Scientist: The target is a toxin-antitoxin system's cytotoxic translational repressor from Candidatus Kaiserbacteria: MEWTFFFSQQAEKFLAHRHLPDTFAIEPVRRAIQKLMGEVVAVDLRKTSGKWVNCYRVRTGKVRVIFSINFERYHVLIEVVDNRGSVYR

The starting binder is a nanobody, numbered sequentially along its chain: DVQLVESGGGLVNPGGSLRLSCAASGRTDSISITGWFRQAPGKEREFVVAIYSNGSTKDAVSLEGRFTISRDNAKNTVYLQINSLRPEDTAVYYCASTPLYIVAPQLPVEYFDYWGQGTLVTVSS

Modelled complex:
Amino acid sequence: MEWTFFFSQQAEKFLAHRHLPDTFAIEPVRRAIQKLMGEVVAVDLRKTSGKWVNCYRVRTGKVRVIFSINFERYHVLIEVVDNRGSVYR
Amino acid sequence: DVQLVESGGGLVNPGGSLRLSCAASGRTDSISITGWFRQAPGKEREFVVAIYSNGSTKDAVSLEGRFTISRDNAKNTVYLQINSLRPEDTAVYYCASTPLYIVAPQLPVEYFDYWGQGTLVTVSS
């Protein structure tokens, strides 16, 4: 089974404005999924709360990605992509 | 809504080339992906190639790079260049678009909301 990734407008615009490929967000999320499925993977993964309840956050280097998963349909929704401490206009 | 109109289909000899056009109108600023699909007689509609709003492209691996997609933003038109045509490329070619930014190994037909009428490409045998 292969995963389908959907990007929010914020995530799409962040990547476009920074001239970053979608793999910039997808690769950390793939590692997070492996860990959630029980594989031994070194990844900074946490569940989120508040506004982002029922989501996960993955960090790698300067990147933070907030996403949600439908394990039955193999869908991932990438909600937020940003850099730690970055302000974007 | 978005309207798509294909053109450029026709009869070509094997080894030839053809350029198809897909002119978009309406709410074209909402388009995230424009793709080309094709349907040969007796077969399911299949993904050929797509271009994203950010300019990146994706093609079906089995097509060996013979299909190239490009875009002219001033004309709201997407092109499909087909080279080294073979009889098995005979099909109705469809342009389609979606407002969704989707990444998957093959882009499924069901995620595309707007479709053109199709243009027939016939490669003589």
């Amino acid at each position: 089974m292969e995963w389908t990734f959907f990007f929010s407008q914020q995530a799409e615009k962040f990547l476009a404005h920074r001239h970053l490929p979608d793999t910039f967000a997808i690769e950390p999320v793939r590692r997070a999924i492996q860990k959630l499925m029980g594989e031994v993977v070194a990844v900074d993964l946490r569940k989120t709360s508040g506004k982002w309840v029922n989501c996960y956050r993955v960090r790698t280097g300067k990147v933070r990605v907030i996403f949600s998963i439908n394990f039955e349909r193999y869908h991932v929704l990438i909600e937020v992509v940003d850099n730690r401490g970055s302000v974007y206009r | 809504d978005v309207q798509l109109v294909e053109s450029g289909g026709g009869l070509v000899n094997p080894g030839g080339s053809l350029r198809l056009s897909c002119a978009a109108s309406g709410r074209t600023d909402s388009i995230s992906i424009t793709g080309w699909f094709r349907q040969a007689p007796g077969k399911e509609r299949e993904f050929v190639v797509a271009i994203y709003s950010n300019g990146s492209t994706k093609d079906a691996v089995s097509l060996e790079g013979r299909f190239t997609i490009s875009r002219d933003n001033a004309k709201n038109t997407v092109y499909l260049q087909i080279n080294s045509l073979r009889p098995e490329d005979t099909a109705v070619y469809y342009c389609a678009s979606t407002p969704l930014y989707i990444v998957a190994p093959q882009l499924p037909v069901e995620y595309f909301d707007y479709w053109g009428q199709g243009t027939l490409v016939t490669v003589s045998s």

Where do they meet?

Colleague: All structures and binding effects here are computed, not measured. The site centres on the target strand from Thr4 to Phe7. In the binder's CDR3, Tyr101 and Val103 pair their backbones with target Phe7 and Phe5, while Ile102 and Tyr111 rest on Phe6. Binder Ala104 and Pro105 meet Thr4 and Glu2, and Ser53 in CDR2 hydrogen-bonds to target Glu12.

Scientist: Is a candidate with I102Q and A104H predicted to bind more strongly?

Colleague: No, it is predicted to bind far more weakly. Both CDR3 residues lie against the target strand, Ile102 on Phe6 and Ala104 on Thr4. With polar glutamine and bulkier histidine there, no reliable pose emerges. Either could be responsible.

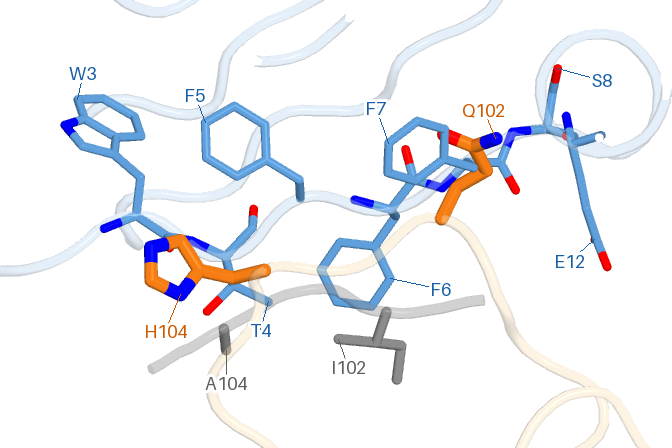
A104H and I102Q laid onto the earlier pose near target Thr4 and Phe6, with old side chains gray, new ones orange and target residues blue. Dashes in these pictures mark polar contacts in a single prediction; the discussion ignores those that don't recur across predictions.

Scientist: Would Y101L, I102F, V103D and P105R together make the binder better?

Colleague: Probably not; it looks far worse, with no dependable placement. Binder Tyr101 loses the hydroxyl that can bond to target Asp22, and an acid replaces Val103, which sits against Phe7, Asp22 and Ile26. Charge repulsion is plausible, but four replacements obscure the cause.

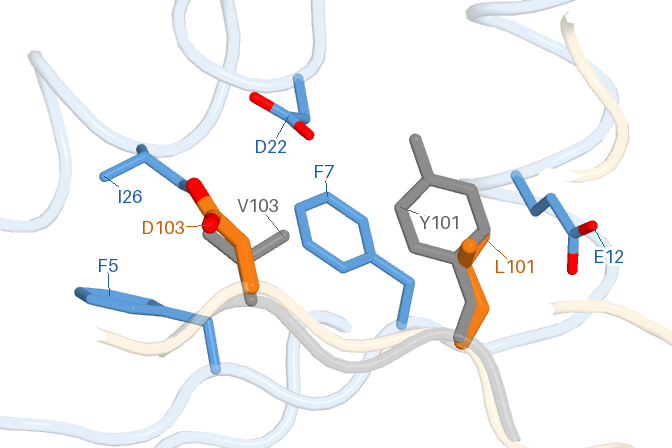
V103D and Y101L laid onto the earlier pose near target Phe7, Asp22 and Ile26.

Scientist: Would Y111R outcompete the running best?

Colleague: Yes, plausibly it would, so it carries forward. This CDR3 tyrosine touches target Phe6 and hydrogen-bonds to His75; arginine keeps only the Phe6 contact. Arginine can lie favorably against an aromatic ring, but the contacts alone don't explain the gain.

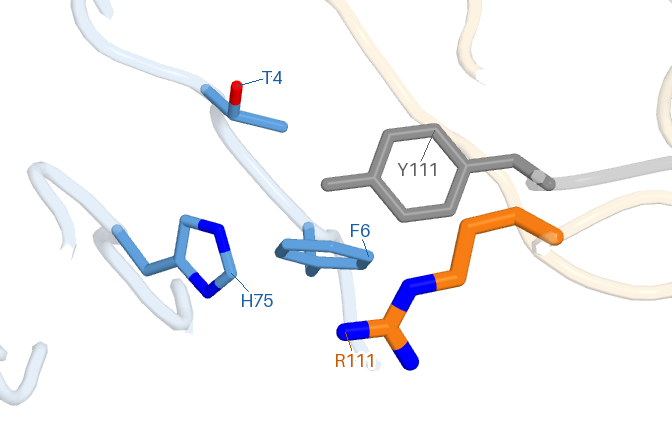
Y111R beside target Thr4, Phe6 and His75.

Scientist: Suppose S53N is introduced. What happens to predicted binding?

Colleague: It probably weakens. Serine's hydroxyl in CDR2 bonds to target Glu12, whereas asparagine makes no lasting contact. The longer amide can donate hydrogen bonds too, but apparently lacks the right geometry here.

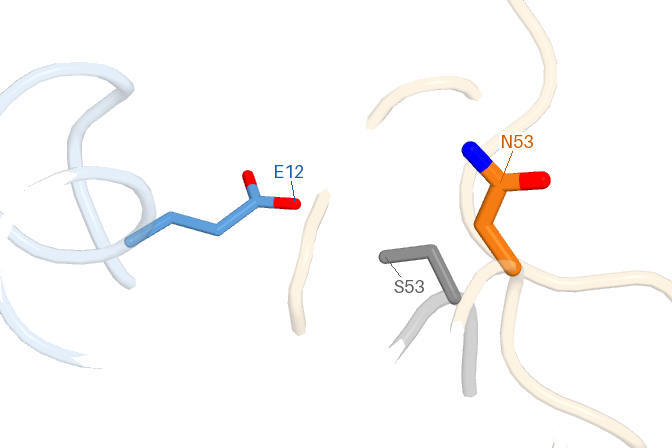
S53N beside target Glu12.

Scientist: Are I33V and R111F expected to make the binder stick better?

Colleague: No, predicted binding is worse. Position 33 in CDR1 has no steady target contact either way. Phe111 keeps target Phe6 and adds His75, so the extra packing doesn't account for the result, and neither replacement is isolated.

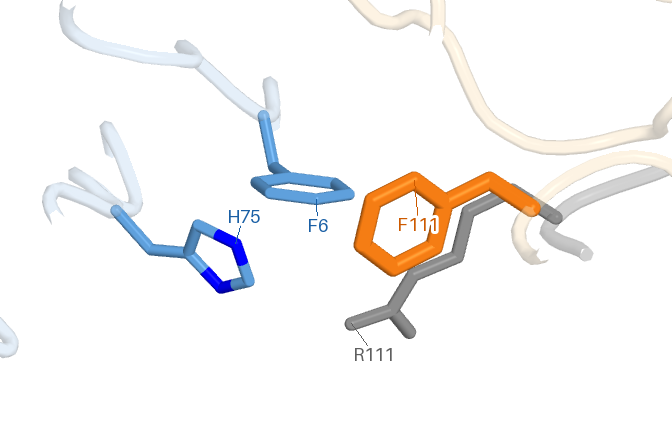
R111F beside target Phe6 and His75.

Scientist: Evaluate the effect of S32K and I102T on predicted affinity.

Colleague: Predicted affinity drops sharply, and the pose becomes uncertain. Ser32 in CDR1 only grazes target Glu12, while Ile102 packs against Phe6. Threonine keeps isoleucine's branching but is smaller and polar, which may suit that ring poorly. The lysine could also contribute.

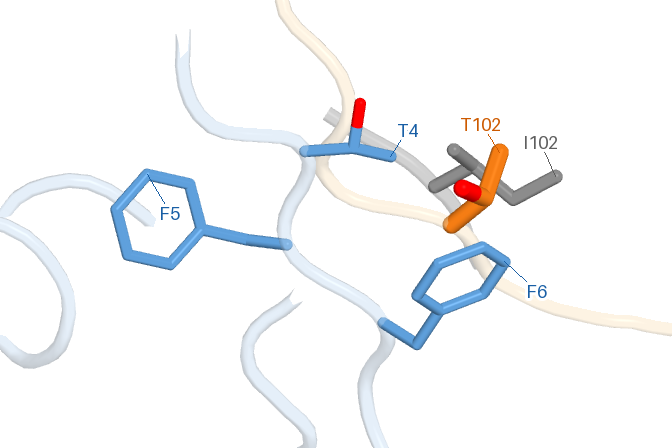
I102T laid onto the earlier pose near target Thr4, Phe5 and Phe6.

Scientist: Are I33L, L100E and R111W likely to strengthen binding?

Colleague: No, they probably weaken it greatly. Binder Ile33 and CDR3's Leu100 have no steady target contacts, and Arg111 lies on Phe6. The candidate has no convincing pose. An acid or a large ring near that hydrophobic surface might interfere, but the effects are inseparable.

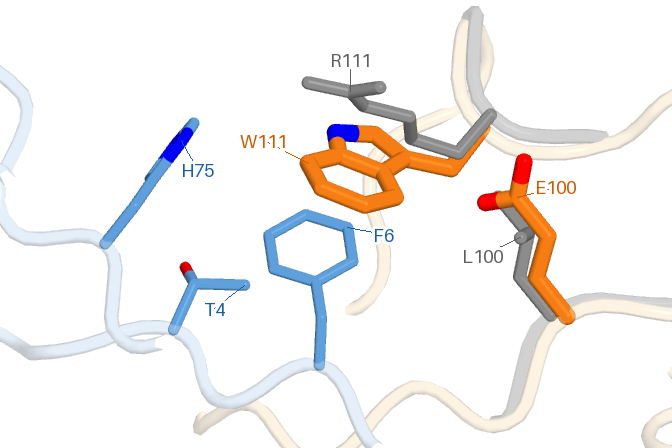
R111W and L100E laid onto the earlier pose near target Thr4, Phe6 and His75.

Scientist: Would Y101T alone make the binder better?

Colleague: Probably not; it looks far worse. Besides pairing backbones with target Phe7, tyrosine packs against Phe7, Glu12 and Asp22 and hydrogen-bonds to Asp22. Threonine yields no trustworthy pose. It offers the same backbone groups, so the large side chain evidently matters.

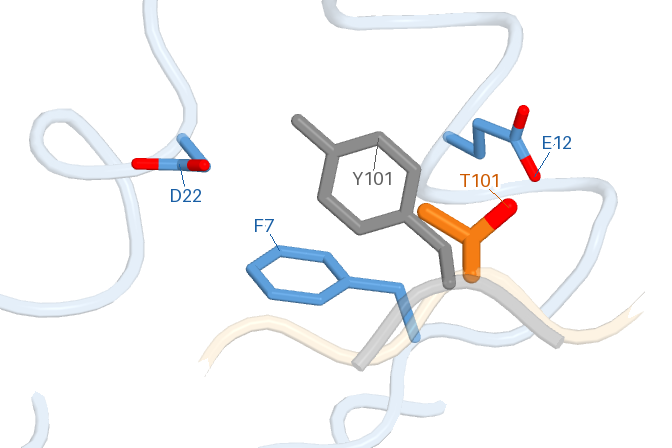
Y101T laid onto the earlier pose near target Phe7, Glu12 and Asp22.

Scientist: Would I102L outcompete the running best?

Colleague: No, it would plausibly lose by a wide margin. Both isomers pack against target Phe6, so the contacts don't explain it. I infer that exact shape matters: isoleucine branches nearer the backbone, which may suit both the ring and the extended strand.

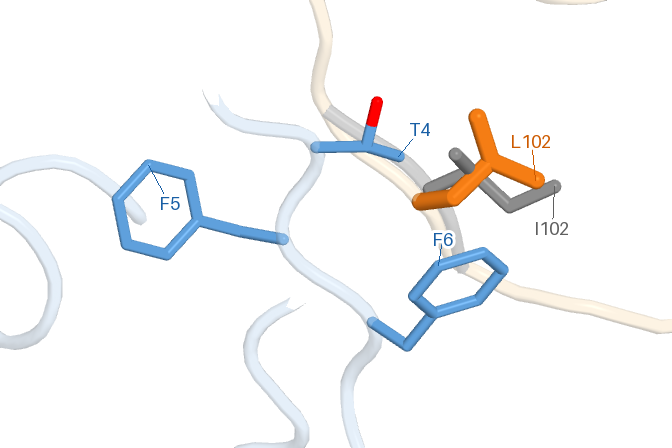
I102L beside target Thr4, Phe5 and Phe6.

Scientist: Suppose I33V and L100W go in together. What happens?

Colleague: Predicted binding improves, and this becomes the running best. Val33 stays off the target, but where Leu100 has no steady contact, tryptophan's broad ring covers target Phe6, Phe7, Ser8 and Leu77. That is the likelier cause, though not isolated. Elsewhere, binder Ser30 gains a backbone hydrogen bond to Gln9, Pro108 meets Thr4, and Glu110 forms a salt bridge with Arg73.

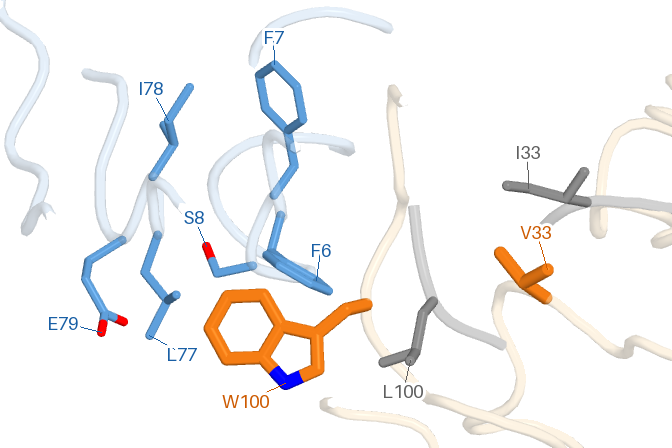
L100W and I33V, with target Phe6, Phe7, Ser8 and Leu77.

Scientist: Is P105T expected to make the binder stick better?

Colleague: No, predicted binding is much worse. Proline rests against target Glu2, and threonine loses that contact. Binder Tyr101 also loses its hydrogen bond to Asp22, suggesting that the replacement disturbs CDR3 beyond its own position.

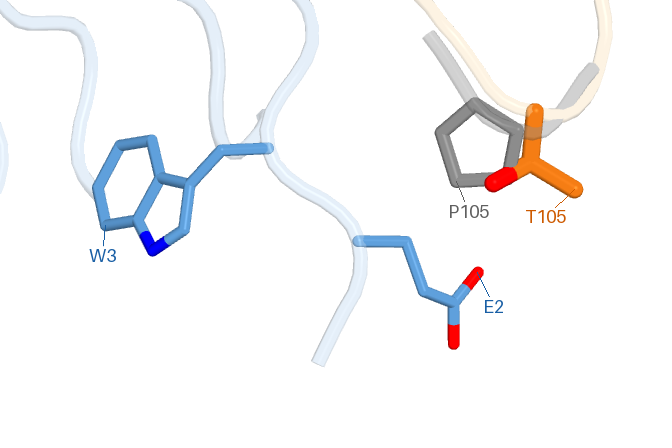
P105T beside target Glu2 and Trp3.

Scientist: Evaluate P105S, P108K, E110D and R111E together.

Colleague: Predicted affinity increases, so all four CDR3 replacements carry forward. Ser105 only brushes target Glu2, and Lys108 gives up proline's packing on Thr4 and Phe6. Asp110 keeps the Arg73 salt bridge but leaves His75, while Glu111 keeps Phe6 but leaves Leu77. The bond from binder Tyr101 to Asp22 goes too.

New hydrogen bonds to target Gln9, from CDR1's Ser32 and a backbone bond at Asp29, may compensate. No single replacement earns the credit, but position 105 evidently doesn't require proline.

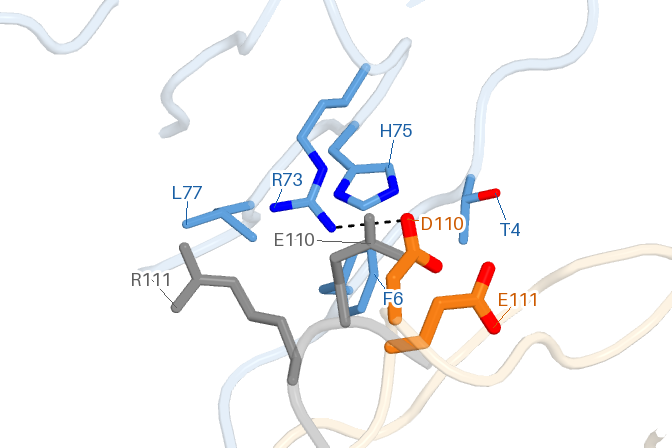
E110D and R111E beside target Phe6, Arg73, His75 and Leu77.

Scientist: Are Y101R, I102V and V103N likely to strengthen binding?

Colleague: No, they probably weaken it considerably. Backbone pairing survives and Val102 still touches target Phe6. Arg101 even adds salt bridges to Glu12 and Asp22, and Asn103 hydrogen-bonds to Asp22. But position 103 loses Ile26, binder Ala104 leaves Thr4, and Ser32 releases Gln9. The new polar contacts seem a poor exchange for close nonpolar fit.

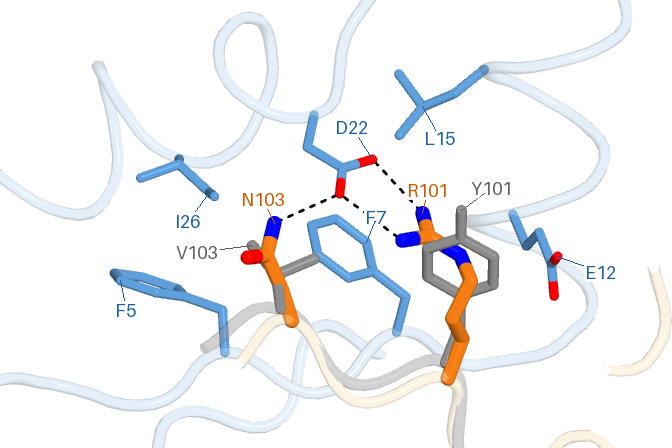
Y101R and V103N beside target Phe7, Glu12, Asp22 and Ile26.

Scientist: Would S32A, Y101F and V103I make the binder better?

Colleague: Probably not; it looks far worse. Phe101 and Ile103 keep their predecessors' contacts, Phe101 adds target Gln9, and binder Glu111 bonds to Thr4. However, Ala32 lacks the hydroxyl that bonds to Gln9, and the Asp29–Gln9 bond and Asp110–Arg73 salt bridge also disappear. Those peripheral losses may outweigh the preserved centre.

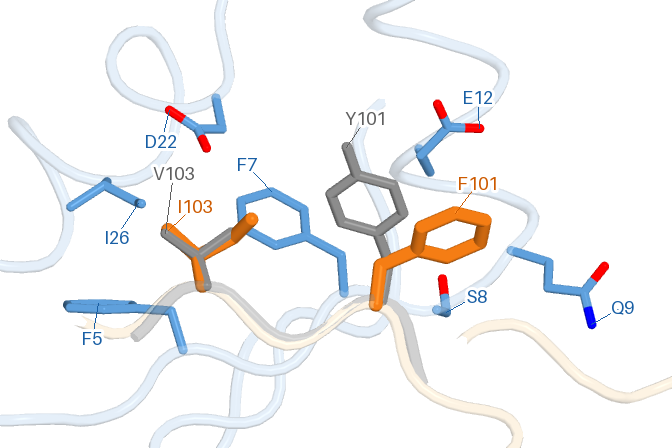
V103I and Y101F beside target Phe7, Gln9, Glu12 and Ile26.

Scientist: Would N54D with P99L outcompete the running best?

Colleague: No, plausibly it would lose heavily. Asn54 in CDR2 skims target Glu12, so aspartate brings like charges together. In CDR3, Pro99 lightly touches Phe7 and Gln9, and leucine only Gln9. The pose shifts, losing both CDR1 bonds to Gln9 and Tyr101's packing on Phe7. Repulsion or a more flexible loop could be responsible.

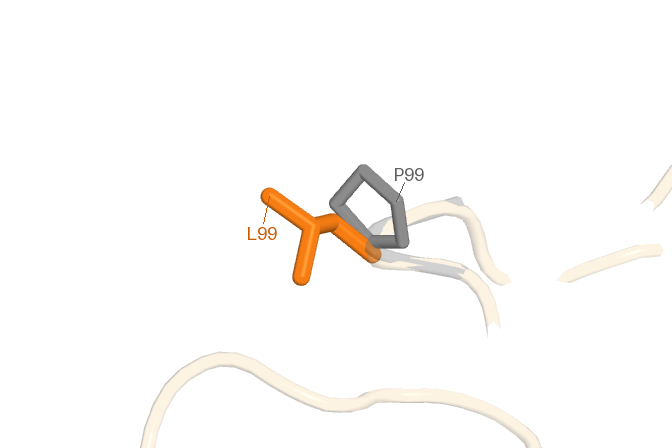
P99L, with no target residue close enough to be drawn.

Scientist: Suppose V109A, D110E and E111Y are introduced. What happens?

Colleague: Binding is expected to improve, giving a new running best. Position 109 stays off the target, and Glu110 keeps the Arg73 salt bridge. Where Glu111 touches only Phe6, tyrosine packs against Thr4, Phe6 and His75 and hydrogen-bonds to Thr4. That may outweigh binder Tyr101's lost packing on Phe7. Since tyrosine at 111 loses to arginine earlier, its value seems to depend on its surroundings.

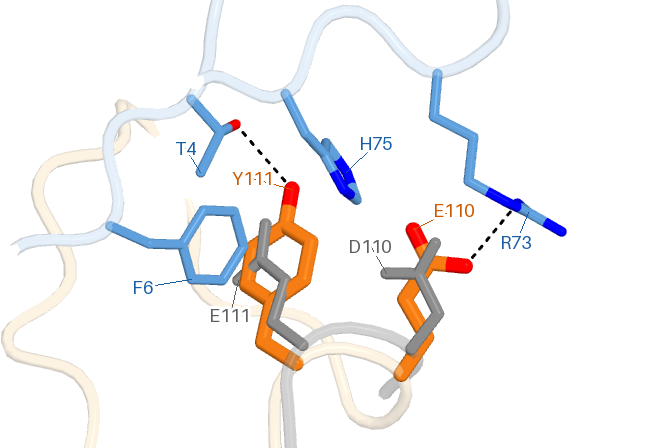
E111Y and D110E beside target Thr4, Phe6, Arg73 and His75.

Scientist: Are S30R, V103A and Y111R expected to make the binder stick better?

Colleague: No, predicted binding is far worse, without a settled pose. Ser30 in CDR1 barely reaches target Gln9. Alanine probably cannot fill Val103's place against Phe7, Asp22 and Ile26, and arginine removes the ring spanning Thr4, Phe6 and His75. Any of the three might contribute.

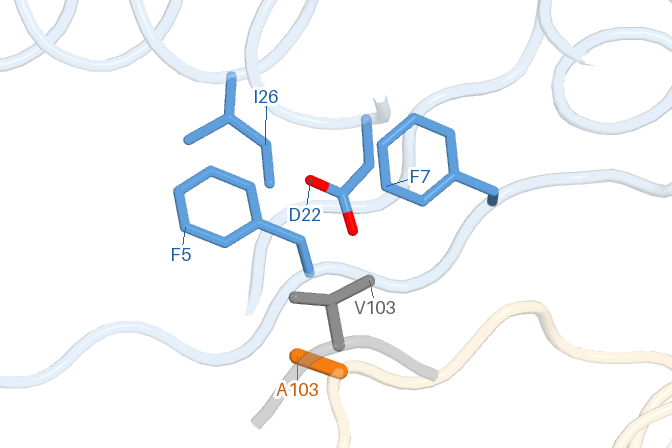
V103A laid onto the earlier pose near target Phe7, Asp22 and Ile26.

Scientist: Evaluate Y101N with S105R.

Colleague: Predicted affinity falls steeply, and no pose is reliable. Binder Tyr101 pairs with target Phe7 and packs on Glu12, while Ser105 now hydrogen-bonds to Glu2. Arginine might seem a natural partner for that acid, but any benefit fails to rescue a candidate lacking the ring at 101.

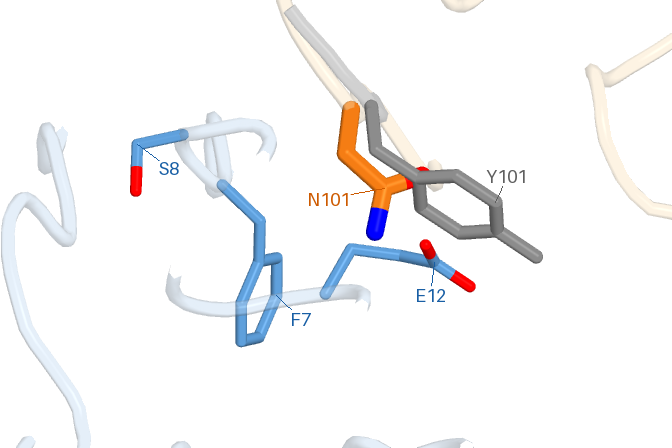
Y101N laid onto the earlier pose near target Phe7, Ser8 and Glu12.

Scientist: Are Y101I, I102V and Y111G likely to strengthen binding?

Colleague: No, they probably weaken it severely, leaving the placement unresolved. All three shrink side chains that touch the target: Tyr101 at Glu12, Ile102 at Phe6, and Tyr111 across Thr4, Phe6 and His75. Lost packing is a reasonable explanation.

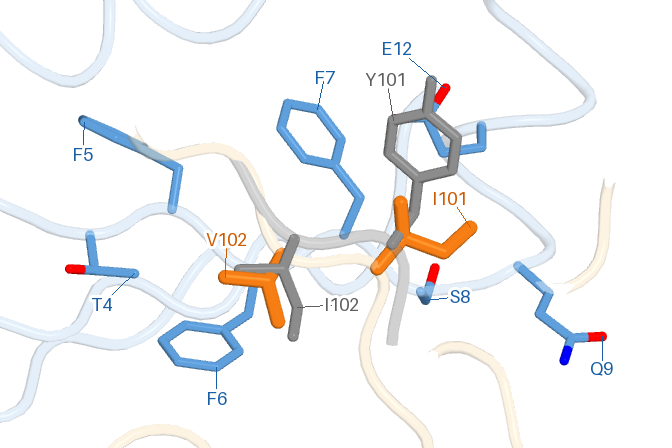
Y101I and I102V near target Phe6, Phe7 and Glu12.

Scientist: Which design is best overall?

Colleague: The candidate that adds V109A, D110E and E111Y: DVQLVESGGGLVNPGGSLRLSCAASGRTDSISVTGWFRQAPGKEREFVVAIYSNGSTKDAVSLEGRFTISRDNAKNTVYLQINSLRPEDTAVYYCASTPWYIVASQLKAEYFDYWGQGTLVTVSS

It is predicted to bind far better than the start, with a confidently modelled interface. Its net replacements are I33V, L100W, P105S, P108K and V109A, as positions 110 and 111 return to their original residues.

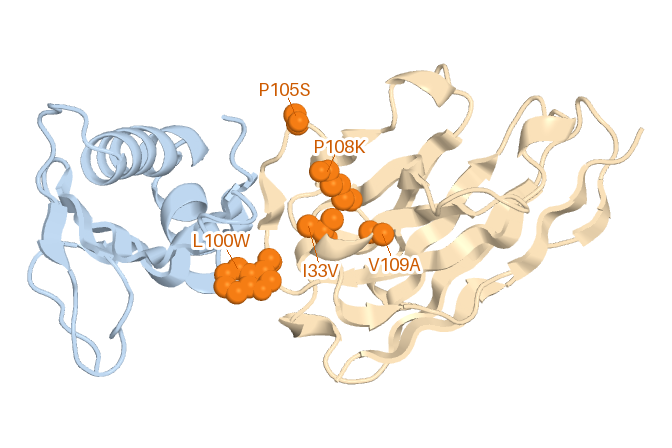
The whole final complex, target pale blue and binder pale orange, with side chains that differ from the start as orange spheres.

Scientist: What does this target want from a binder?

Colleague: The predictions favor a CDR3 that pairs with the target strand at Phe5 and Phe7, using tyrosine at binder position 101, isoleucine at 102 against Phe6, and valine at 103 against Phe7 and Ile26. Every candidate altering that trio fares far worse, though only 101 and 102 are tested singly.

Around it, they favor tryptophan at 100 over target Phe6 and Leu77, alanine at 104 by Thr4, serine at 105 by Glu2, and an acid at 110 facing Arg73. Position 111 is more tolerant, with tyrosine suiting the final loop. CDR1 hydrogen bonding to Gln9 and serine at 53 also look worth keeping.

They disfavor shrinking the central side chains or trading them for polar ones, threonine at 105, and possibly an acid near target Glu12. Even a conservative replacement that keeps its contacts can be costly in predicted binding.